# Mutating a minibinder against a DUF3846 domain-containing protein

The target is a DUF3846 domain-containing protein from Breznakia pachnodae.

Target sequence: MGKIKVLVYEPSKMPEAREIENTLEVLQELVGGHIENVRLDCNVNLICNEEGKIKNLPPSIYLYNDVIAGTCIFAGDDRENEDYKSLDDSQIVSTILLIASHNGDYDNLLKCAKTIYYKEEVNE

Starting binder: QTILDLLKKVLKKAPDKFKPILKRLIKIVEEYPEVVEEISPEAKKVLKKILELVEAAKKKKIPDSKIEGLIPKLFAVIFIAILKKEKQ

Structure prediction before any mutation:
Amino acid sequence: MGKIKVLVYEPSKMPEAREIENTLEVLQELVGGHIENVRLDCNVNLICNEEGKIKNLPPSIYLYNDVIAGTCIFAGDDRENEDYKSLDDSQIVSTILLIASHNGDYDNLLKCAKTIYYKEEVNE
Amino acid sequence: QTILDLLKKVLKKAPDKFKPILKRLIKIVEEYPEVVEEISPEAKKVLKKILELVEAAKKKKIPDSKIEGLIPKLFAVIFIAILKKEKQ
Repeated sequence: MGKIKVLVYEPSKMPEAREIENTLEVLQELVGGHIENVRLDCNVNLICNEEGKIKNLPPSIYLYNDVIAGTCIFAGDDRENEDYKSLDDSQIVSTILLIASHNGDYDNLLKCAKTIYYKEEVNE
Repeated sequence: QTILDLLKKVLKKAPDKFKPILKRLIKIVEEYPEVVEEISPEAKKVLKKILELVEAAKKKKIPDSKIEGLIPKLFAVIFIAILKKEKQ
């Protein structure tokens, strides 16, 4: 039951770090439907709308020969408890750079990563 | 071999889709050479692994996806080290 720190990425927007309740209801509200989970490297999970391509949601990111459509949530992978958990600073920066490697726009995404990194150090 | 030397080798051999991130990383390393040398052993390990994987991918022994996660991780390690110095 607590809040976790995640990265929210909407098509055509910059990623945002947000604290959200770790509940199915909040996750479904954010993605706009039932969720699908894609396990990434470095203990990060990508959460998206399971019907995003059927509903013609705009593409957000291309990963591993697949296209992800609509709003994405990136959360830490708590394998011991089979749950989501907060991202740490390294995961946030590496996830933003992963987005950049697939979608481009490095200058803006690096600025985004810097802004998020400085905010997180202040709020600790 | 320096981090910059290894990065340039990786850039030359890497698939085209990784070249923009690698070129960006090289520019950053050129601006902050002292910071990169502080983290050099860890970064060198990752770079040497990337070089091995790039050569294996060229021979079609492994998919490009084995490389995709390591380059952003390396970049994040270097970028965070620079951000810590700038904040001081």

All structures and binding effects described here are computed predictions, not laboratory measurements.

## Trial 1: position 84

The binder receives valine in place of Lys84, a helix 4 residue that only grazes the target's Tyr117. The mutation is predicted to destabilize the complex greatly, and no reliable binding mode emerges. So faint a contact does not explain the loss, though valine's poor fit to helices could contribute.

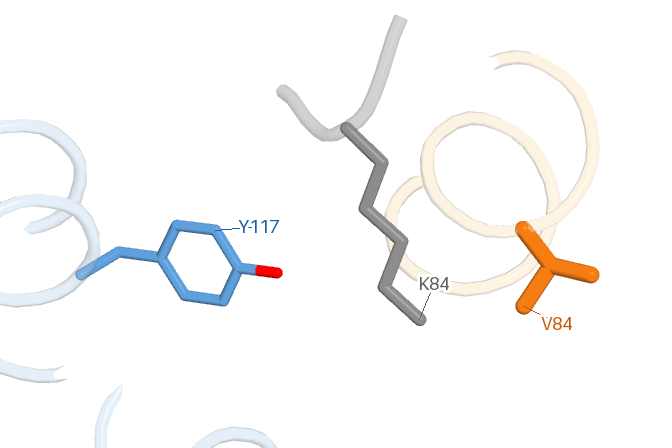
Valine in place of Lys84, overlaid on the incumbent's pose near target Tyr117, with the old side chain gray, the new one orange and target residues blue. Throughout, dashed lines are the polar contacts of just the one model drawn; the text counts only contacts that most of the models share.

## Trial 2: positions 68 and 87

Helix 4 takes leucine in place of Glu68 and arginine in place of Lys87. Glu68 brushes the target's Tyr64, Leu98 and His102, while Lys87 lies against Tyr118 and forms a salt bridge with Glu121. Together the mutations are predicted to destabilize the complex. The variant's placement is uncertain, and neither change can be singled out.

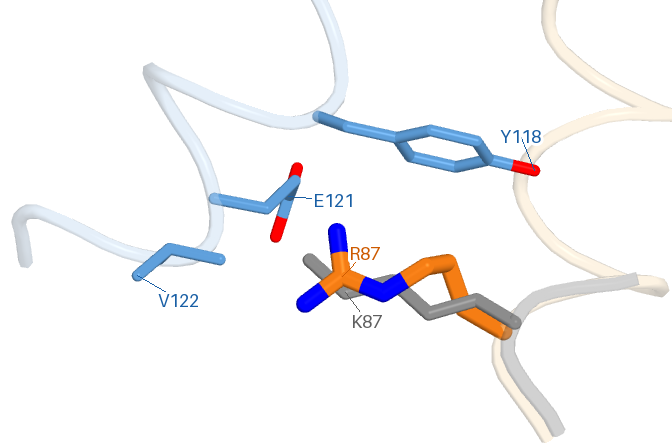
Arginine in place of Lys87, with target Tyr118, Glu121 and Val122.

## Trial 3: position 83

This trial puts valine in place of Leu83, which rests on the target's Lys114, Tyr117 and Tyr118 from helix 4. A large destabilization is predicted, with no dependable pose. Valine is shorter and branches next to the backbone, so it probably cannot fill the space beside the tyrosine rings.

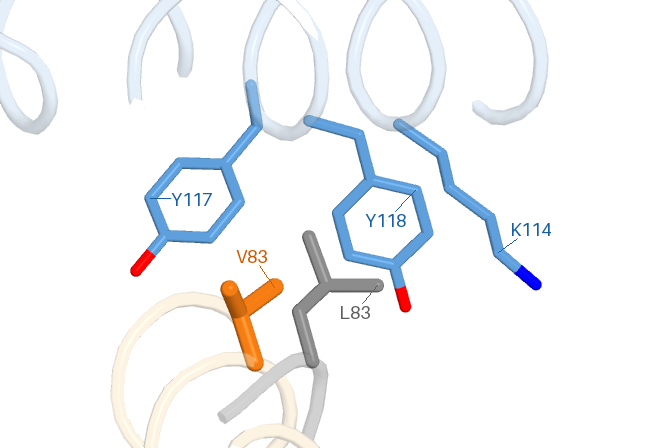
Valine in place of Leu83, overlaid on the incumbent's pose with target Lys114, Tyr117 and Tyr118.

## Trial 4: position 84

Next comes leucine in place of Lys84, at the fringe of the target's Tyr117. This is predicted to destabilize the complex severely, leaving the binder without a settled position. Leucine suits helices, so helix preference cannot account for both results here. Lysine's charge or polarity may matter in a way the contacts do not show.

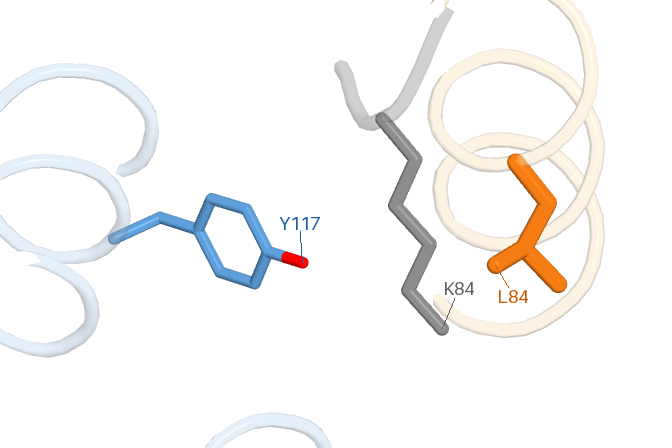
Leucine in place of Lys84, overlaid on the incumbent's pose beside target Tyr117.

## Trial 5: positions 72 and 83

The variant has glycine in place of Pro72 and isoleucine in place of Leu83. The proline meets the target's Leu97 and Leu98, and the leucine meets Lys114, Tyr117 and Tyr118. The pair is predicted to destabilize the complex heavily, and no trustworthy arrangement results. Glycine removes nonpolar surface and isoleucine shares valine's early branch, so either could be responsible.

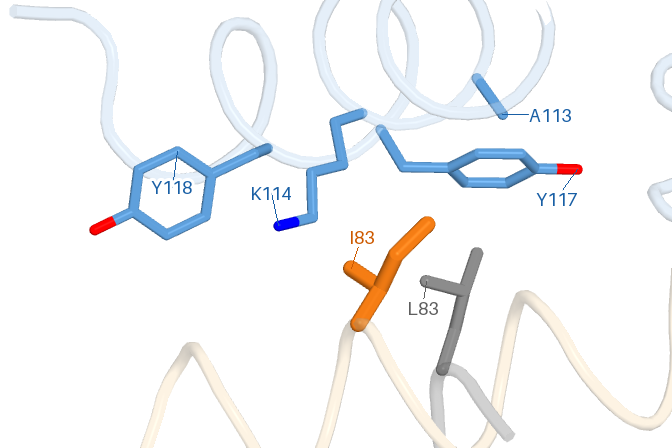
Isoleucine in place of Leu83, with target Ala113, Lys114, Tyr117 and Tyr118.

## Trial 6: position 21

Helix 2 gets arginine in place of Ile21, which leans on the target's Tyr106. The prediction is a sharply destabilized complex with no well-defined pose. A long, charged side chain may be hard to accommodate where a compact hydrophobic one sat against the ring.

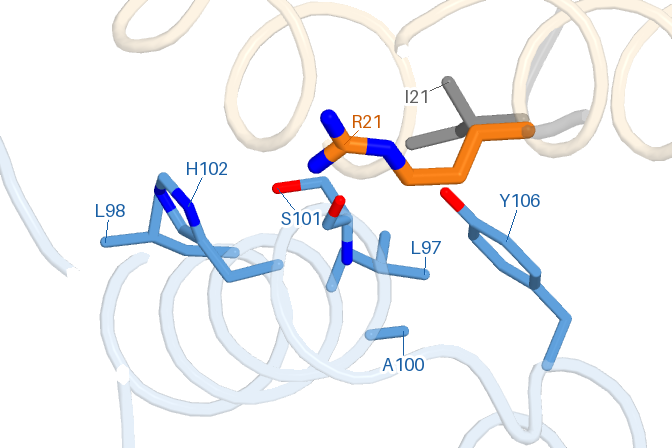
Arginine in place of Ile21, overlaid on the incumbent's pose with target residues including Leu97, Ser101, His102 and Tyr106.

## Trial 7: position 28

The mutation is valine in place of Ile28, a helix 2 residue with no consistent target contact. It is predicted to stabilize the complex, and the variant becomes the incumbent. Val28 just reaches the target's Leu110, while the binder's Pro20 loses contact with Tyr106. These shifts do not explain the gain, though a smaller side chain might let the binder's helices settle differently.

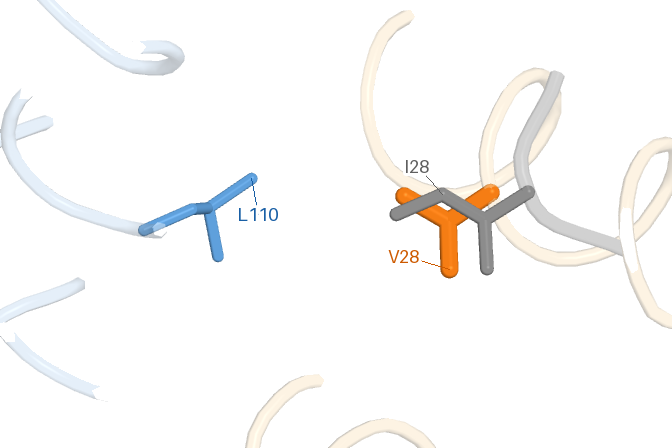
Valine in place of Ile28, with target Leu110.

## Trial 8: position 83

Here the binder carries tyrosine in place of Leu83. In the incumbent, this leucine contacts the target's Lys114, Tyr117 and Tyr118, with a backbone hydrogen bond to Tyr118. Strong destabilization is predicted, and the binder cannot be placed with confidence. The ring with its polar hydroxyl may be too long for the site, or costly to bury.

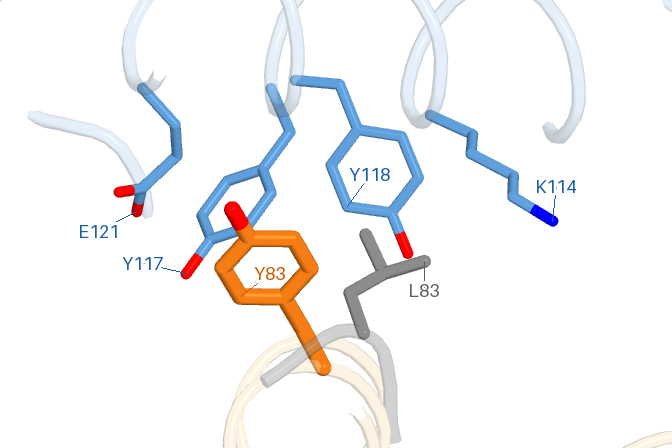
Tyrosine in place of Leu83, overlaid on the incumbent's pose with target Lys114, Tyr117, Tyr118 and Glu121.

## Trial 9: position 72

Helix 4 takes leucine in place of Pro72, which sits against the target's Leu97 and Leu98. The change is predicted to stabilize the complex greatly and is carried forward.

Leu72 keeps the same partners. Nearby, the binder's Ser65 gains a hydrogen bond to target Asp41, and its Glu68 hydrogen-bonds to target Tyr64 and meets His102. Binder Ile21 loses a backbone hydrogen bond to Tyr106, and binder Phe79 leaves Lys114. Leucine probably covers the hydrophobic patch better. It also restores the backbone NH that proline lacks, which may make the helix more regular and align its polar residues.

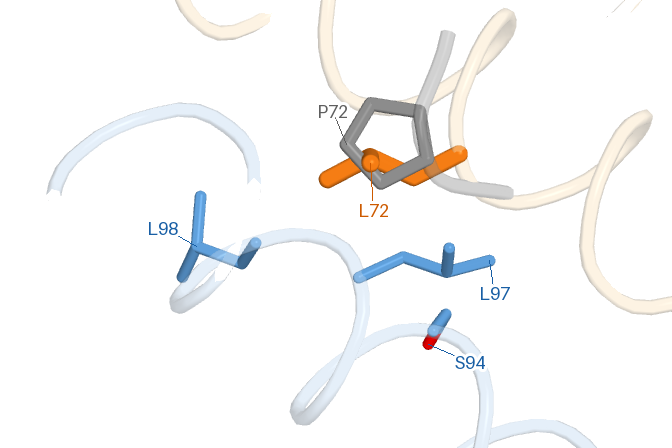
Leucine in place of Pro72, with target Ser94, Leu97 and Leu98.

## Trial 10: position 72

This trial puts lysine in place of Leu72, opposite the target's Leu97 and Leu98. The complex is predicted to be greatly destabilized, and no clear pose remains. Lysine also has a backbone NH and suits helices, which suggests that the position needs hydrophobic character too. The two leucines offer nothing to offset a charge.

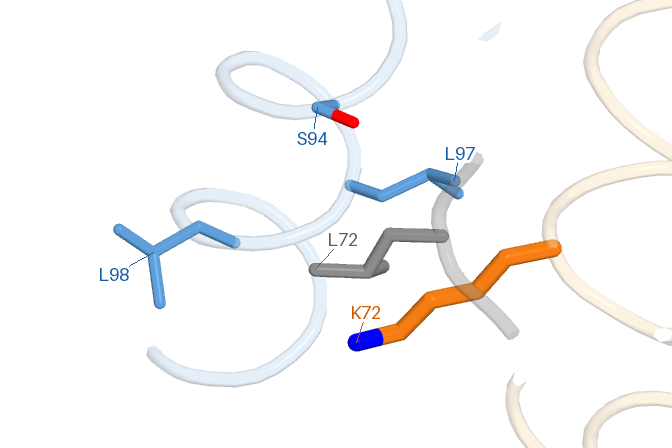
Lysine in place of Leu72, with target Ser94, Leu97 and Leu98.

## Trial 11: positions 32 and 87

The binder receives histidine in place of Tyr32 and leucine in place of Lys87. Tyr32 is a loop residue without lasting target contact, and Lys87 now touches the target's Tyr118 and Glu121 without a salt bridge. The combination is predicted to stabilize the complex, so both mutations join the incumbent.

His32 also stays clear of the target, and Leu87 keeps the lysine's partners. Leucine may suit the Tyr118 ring better, but the two contributions cannot be separated.

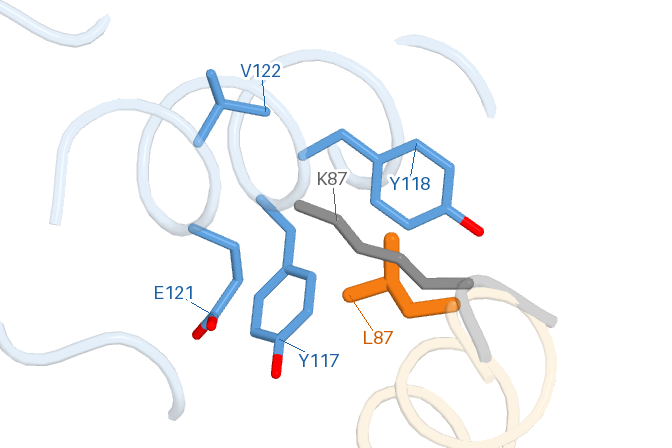
Leucine in place of Lys87, with target Tyr117, Tyr118, Glu121 and Val122.

## Trial 12: positions 70 and 83

The mutations are glutamine in place of Leu70, which has no regular target partner, and phenylalanine in place of Leu83, which contacts the target's Lys114, Tyr117 and Tyr118. They are predicted to destabilize the complex.

Gln70 skims the target's Asp41 and Cys42, and Phe83 trades Tyr118 for Ala113. Binder residues Lys73, Phe75 and Ala76 gain contacts with Cys42, Tyr106 and Ser90, respectively. However, the binder loses Ile21's contact with Tyr106, Arg24's salt bridge to Asp107 and Ser65's hydrogen bond to Asp41. Such scattered changes suggest that the whole binder shifts, perhaps because Leu70 supports its fold.

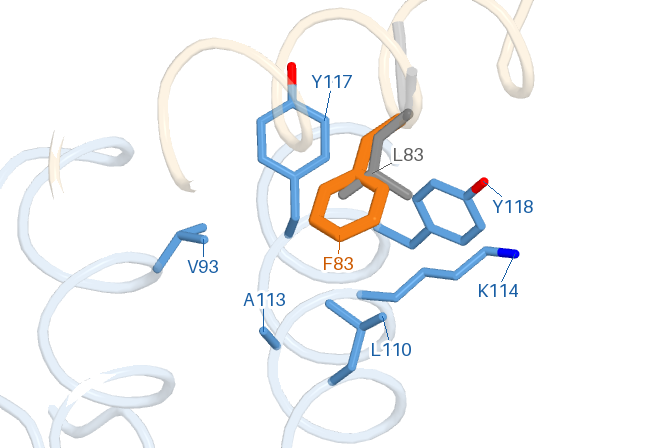
Phenylalanine in place of Leu83, with target residues including Ala113, Lys114, Tyr117 and Tyr118.

## Trial 13: positions 77 and 79

Helix 4 gets threonine in place of Val77 and isoleucine in place of Phe79. Val77 makes no persistent target contact, while Phe79 lies on the target's Val93 and Leu110. The prediction is a stabilized complex, and both mutations are kept.

Thr77 remains off the interface, and Ile79 retains both partners. A smaller aliphatic side chain may fit them more snugly, but the contacts do not show which mutation helps.

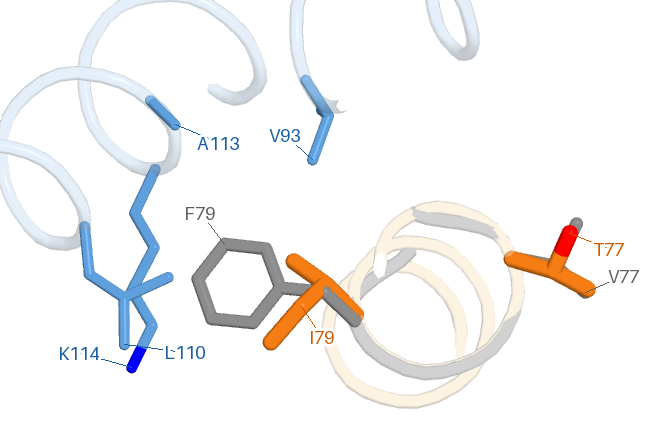
Isoleucine in place of Phe79 and threonine in place of Val77, with target Val93, Leu110, Ala113 and Lys114.

## Trial 14: position 83

Phenylalanine in place of Leu83 is now tried alone, facing the target's Lys114, Tyr117 and Tyr118. Predicted stability is essentially unchanged, and the incumbent stays. Phe83 keeps those partners and adds Ala113.

The site apparently tolerates a nonpolar ring, which points to the hydroxyl as tyrosine's problem and to Gln70 as the liability in trial 12. Both inferences are tentative, because the binder has changed since those trials.

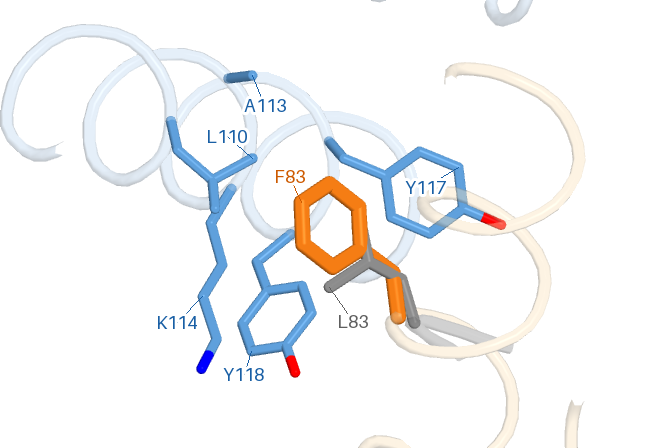
Phenylalanine in place of Leu83, with target Leu110, Ala113, Lys114, Tyr117 and Tyr118.

## Trial 15: position 73

The variant has threonine in place of Lys73, which lightly touches the target's loop residue Cys42. The mutation is predicted neither to stabilize nor to destabilize the complex appreciably, and it is not kept. Thr73 makes only glancing contact with Cys42 and Ser94, so this position probably contributes little with either side chain.

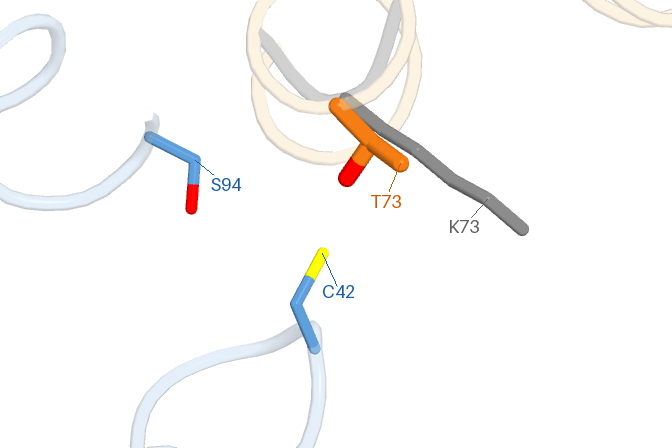
Threonine in place of Lys73, with target Cys42 and Ser94.

## Trial 16: position 65

The binder takes lysine in place of Ser65, which hydrogen-bonds to the target's Asp41 and rests against its Tyr64. This is predicted to destabilize the complex. Lys65 still meets the tyrosine, but the hydrogen bond disappears and no salt bridge replaces it. Despite its complementary charge, lysine is probably too long to engage an aspartate that serine reaches directly.

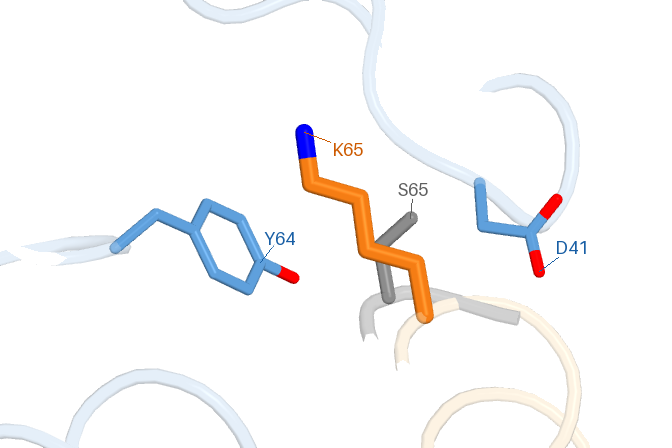
Lysine in place of Ser65, with target Asp41 and Tyr64.

## Trial 17: position 83

This trial puts alanine in place of Leu83, against the target's Lys114, Tyr117 and Tyr118. A large destabilization is predicted. Ala83 still touches both tyrosines but loses Lys114, while binder Phe75 gains contact with Leu110 and binder Lys84 with Tyr117. A methyl group probably leaves the site underfilled, consistent with the result for valine.

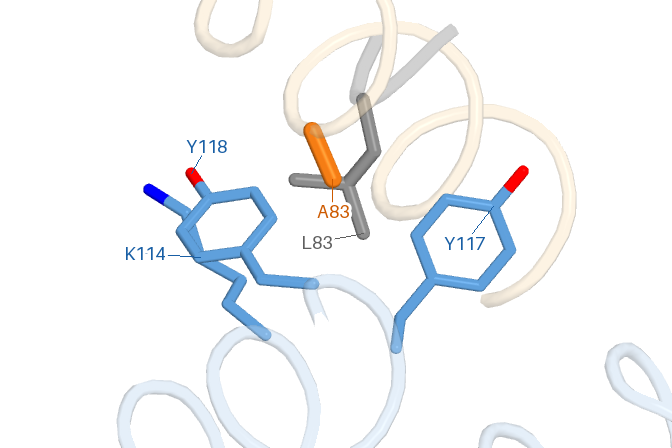
Alanine in place of Leu83, with target Lys114, Tyr117 and Tyr118.

## The best design

The best design is the incumbent from trial 13, carrying Val28, His32, Leu72, Thr77, Ile79 and Leu87. It is predicted to form a far more stable complex than the starting binder, with a confidently modelled interface.

Final binder: QTILDLLKKVLKKAPDKFKPILKRLIKVVEEHPEVVEEISPEAKKVLKKILELVEAAKKKKIPDSKIEGLILKLFATIIIAILKKELQ

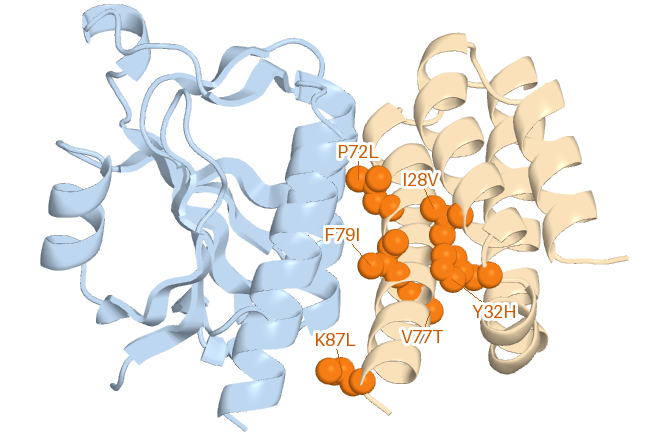
The whole final complex, with the target pale blue, the binder pale orange and side chains that differ from the start as orange spheres.

## What this target wants from a binder

The predictions favor a helix that lays nonpolar side chains along the target's helical surface. Binder Leu72 covers Leu97 and Leu98, and is much preferred to proline or lysine. Binder Phe75, Ala76, Ile79 and Ile80 continue the stripe across the target's Leu97, Val93, Leu110 and Tyr117. Position 83 needs a sizeable nonpolar side chain, leucine or phenylalanine, against Lys114, Tyr117 and Tyr118. Leucine at 87 extends this contact, though it was tested only alongside His32.

Polar residues line the edges. The predictions favor a short hydrogen-bonding serine at 65 for target Asp41. In the final model, binder Glu68 hydrogen-bonds to the target's Tyr64, Ser101 and His102, binder Glu86 hydrogen-bonds to Tyr118, and binder Arg24 pairs with Asp107. Valine is preferred to isoleucine at 28, for reasons the contacts leave unclear.

The substitutions to avoid, by these predictions, are alanine, valine or tyrosine at 83, arginine at 21, lysine at 65 or 72, and valine or leucine at 84, even though Lys84 hardly meets the target.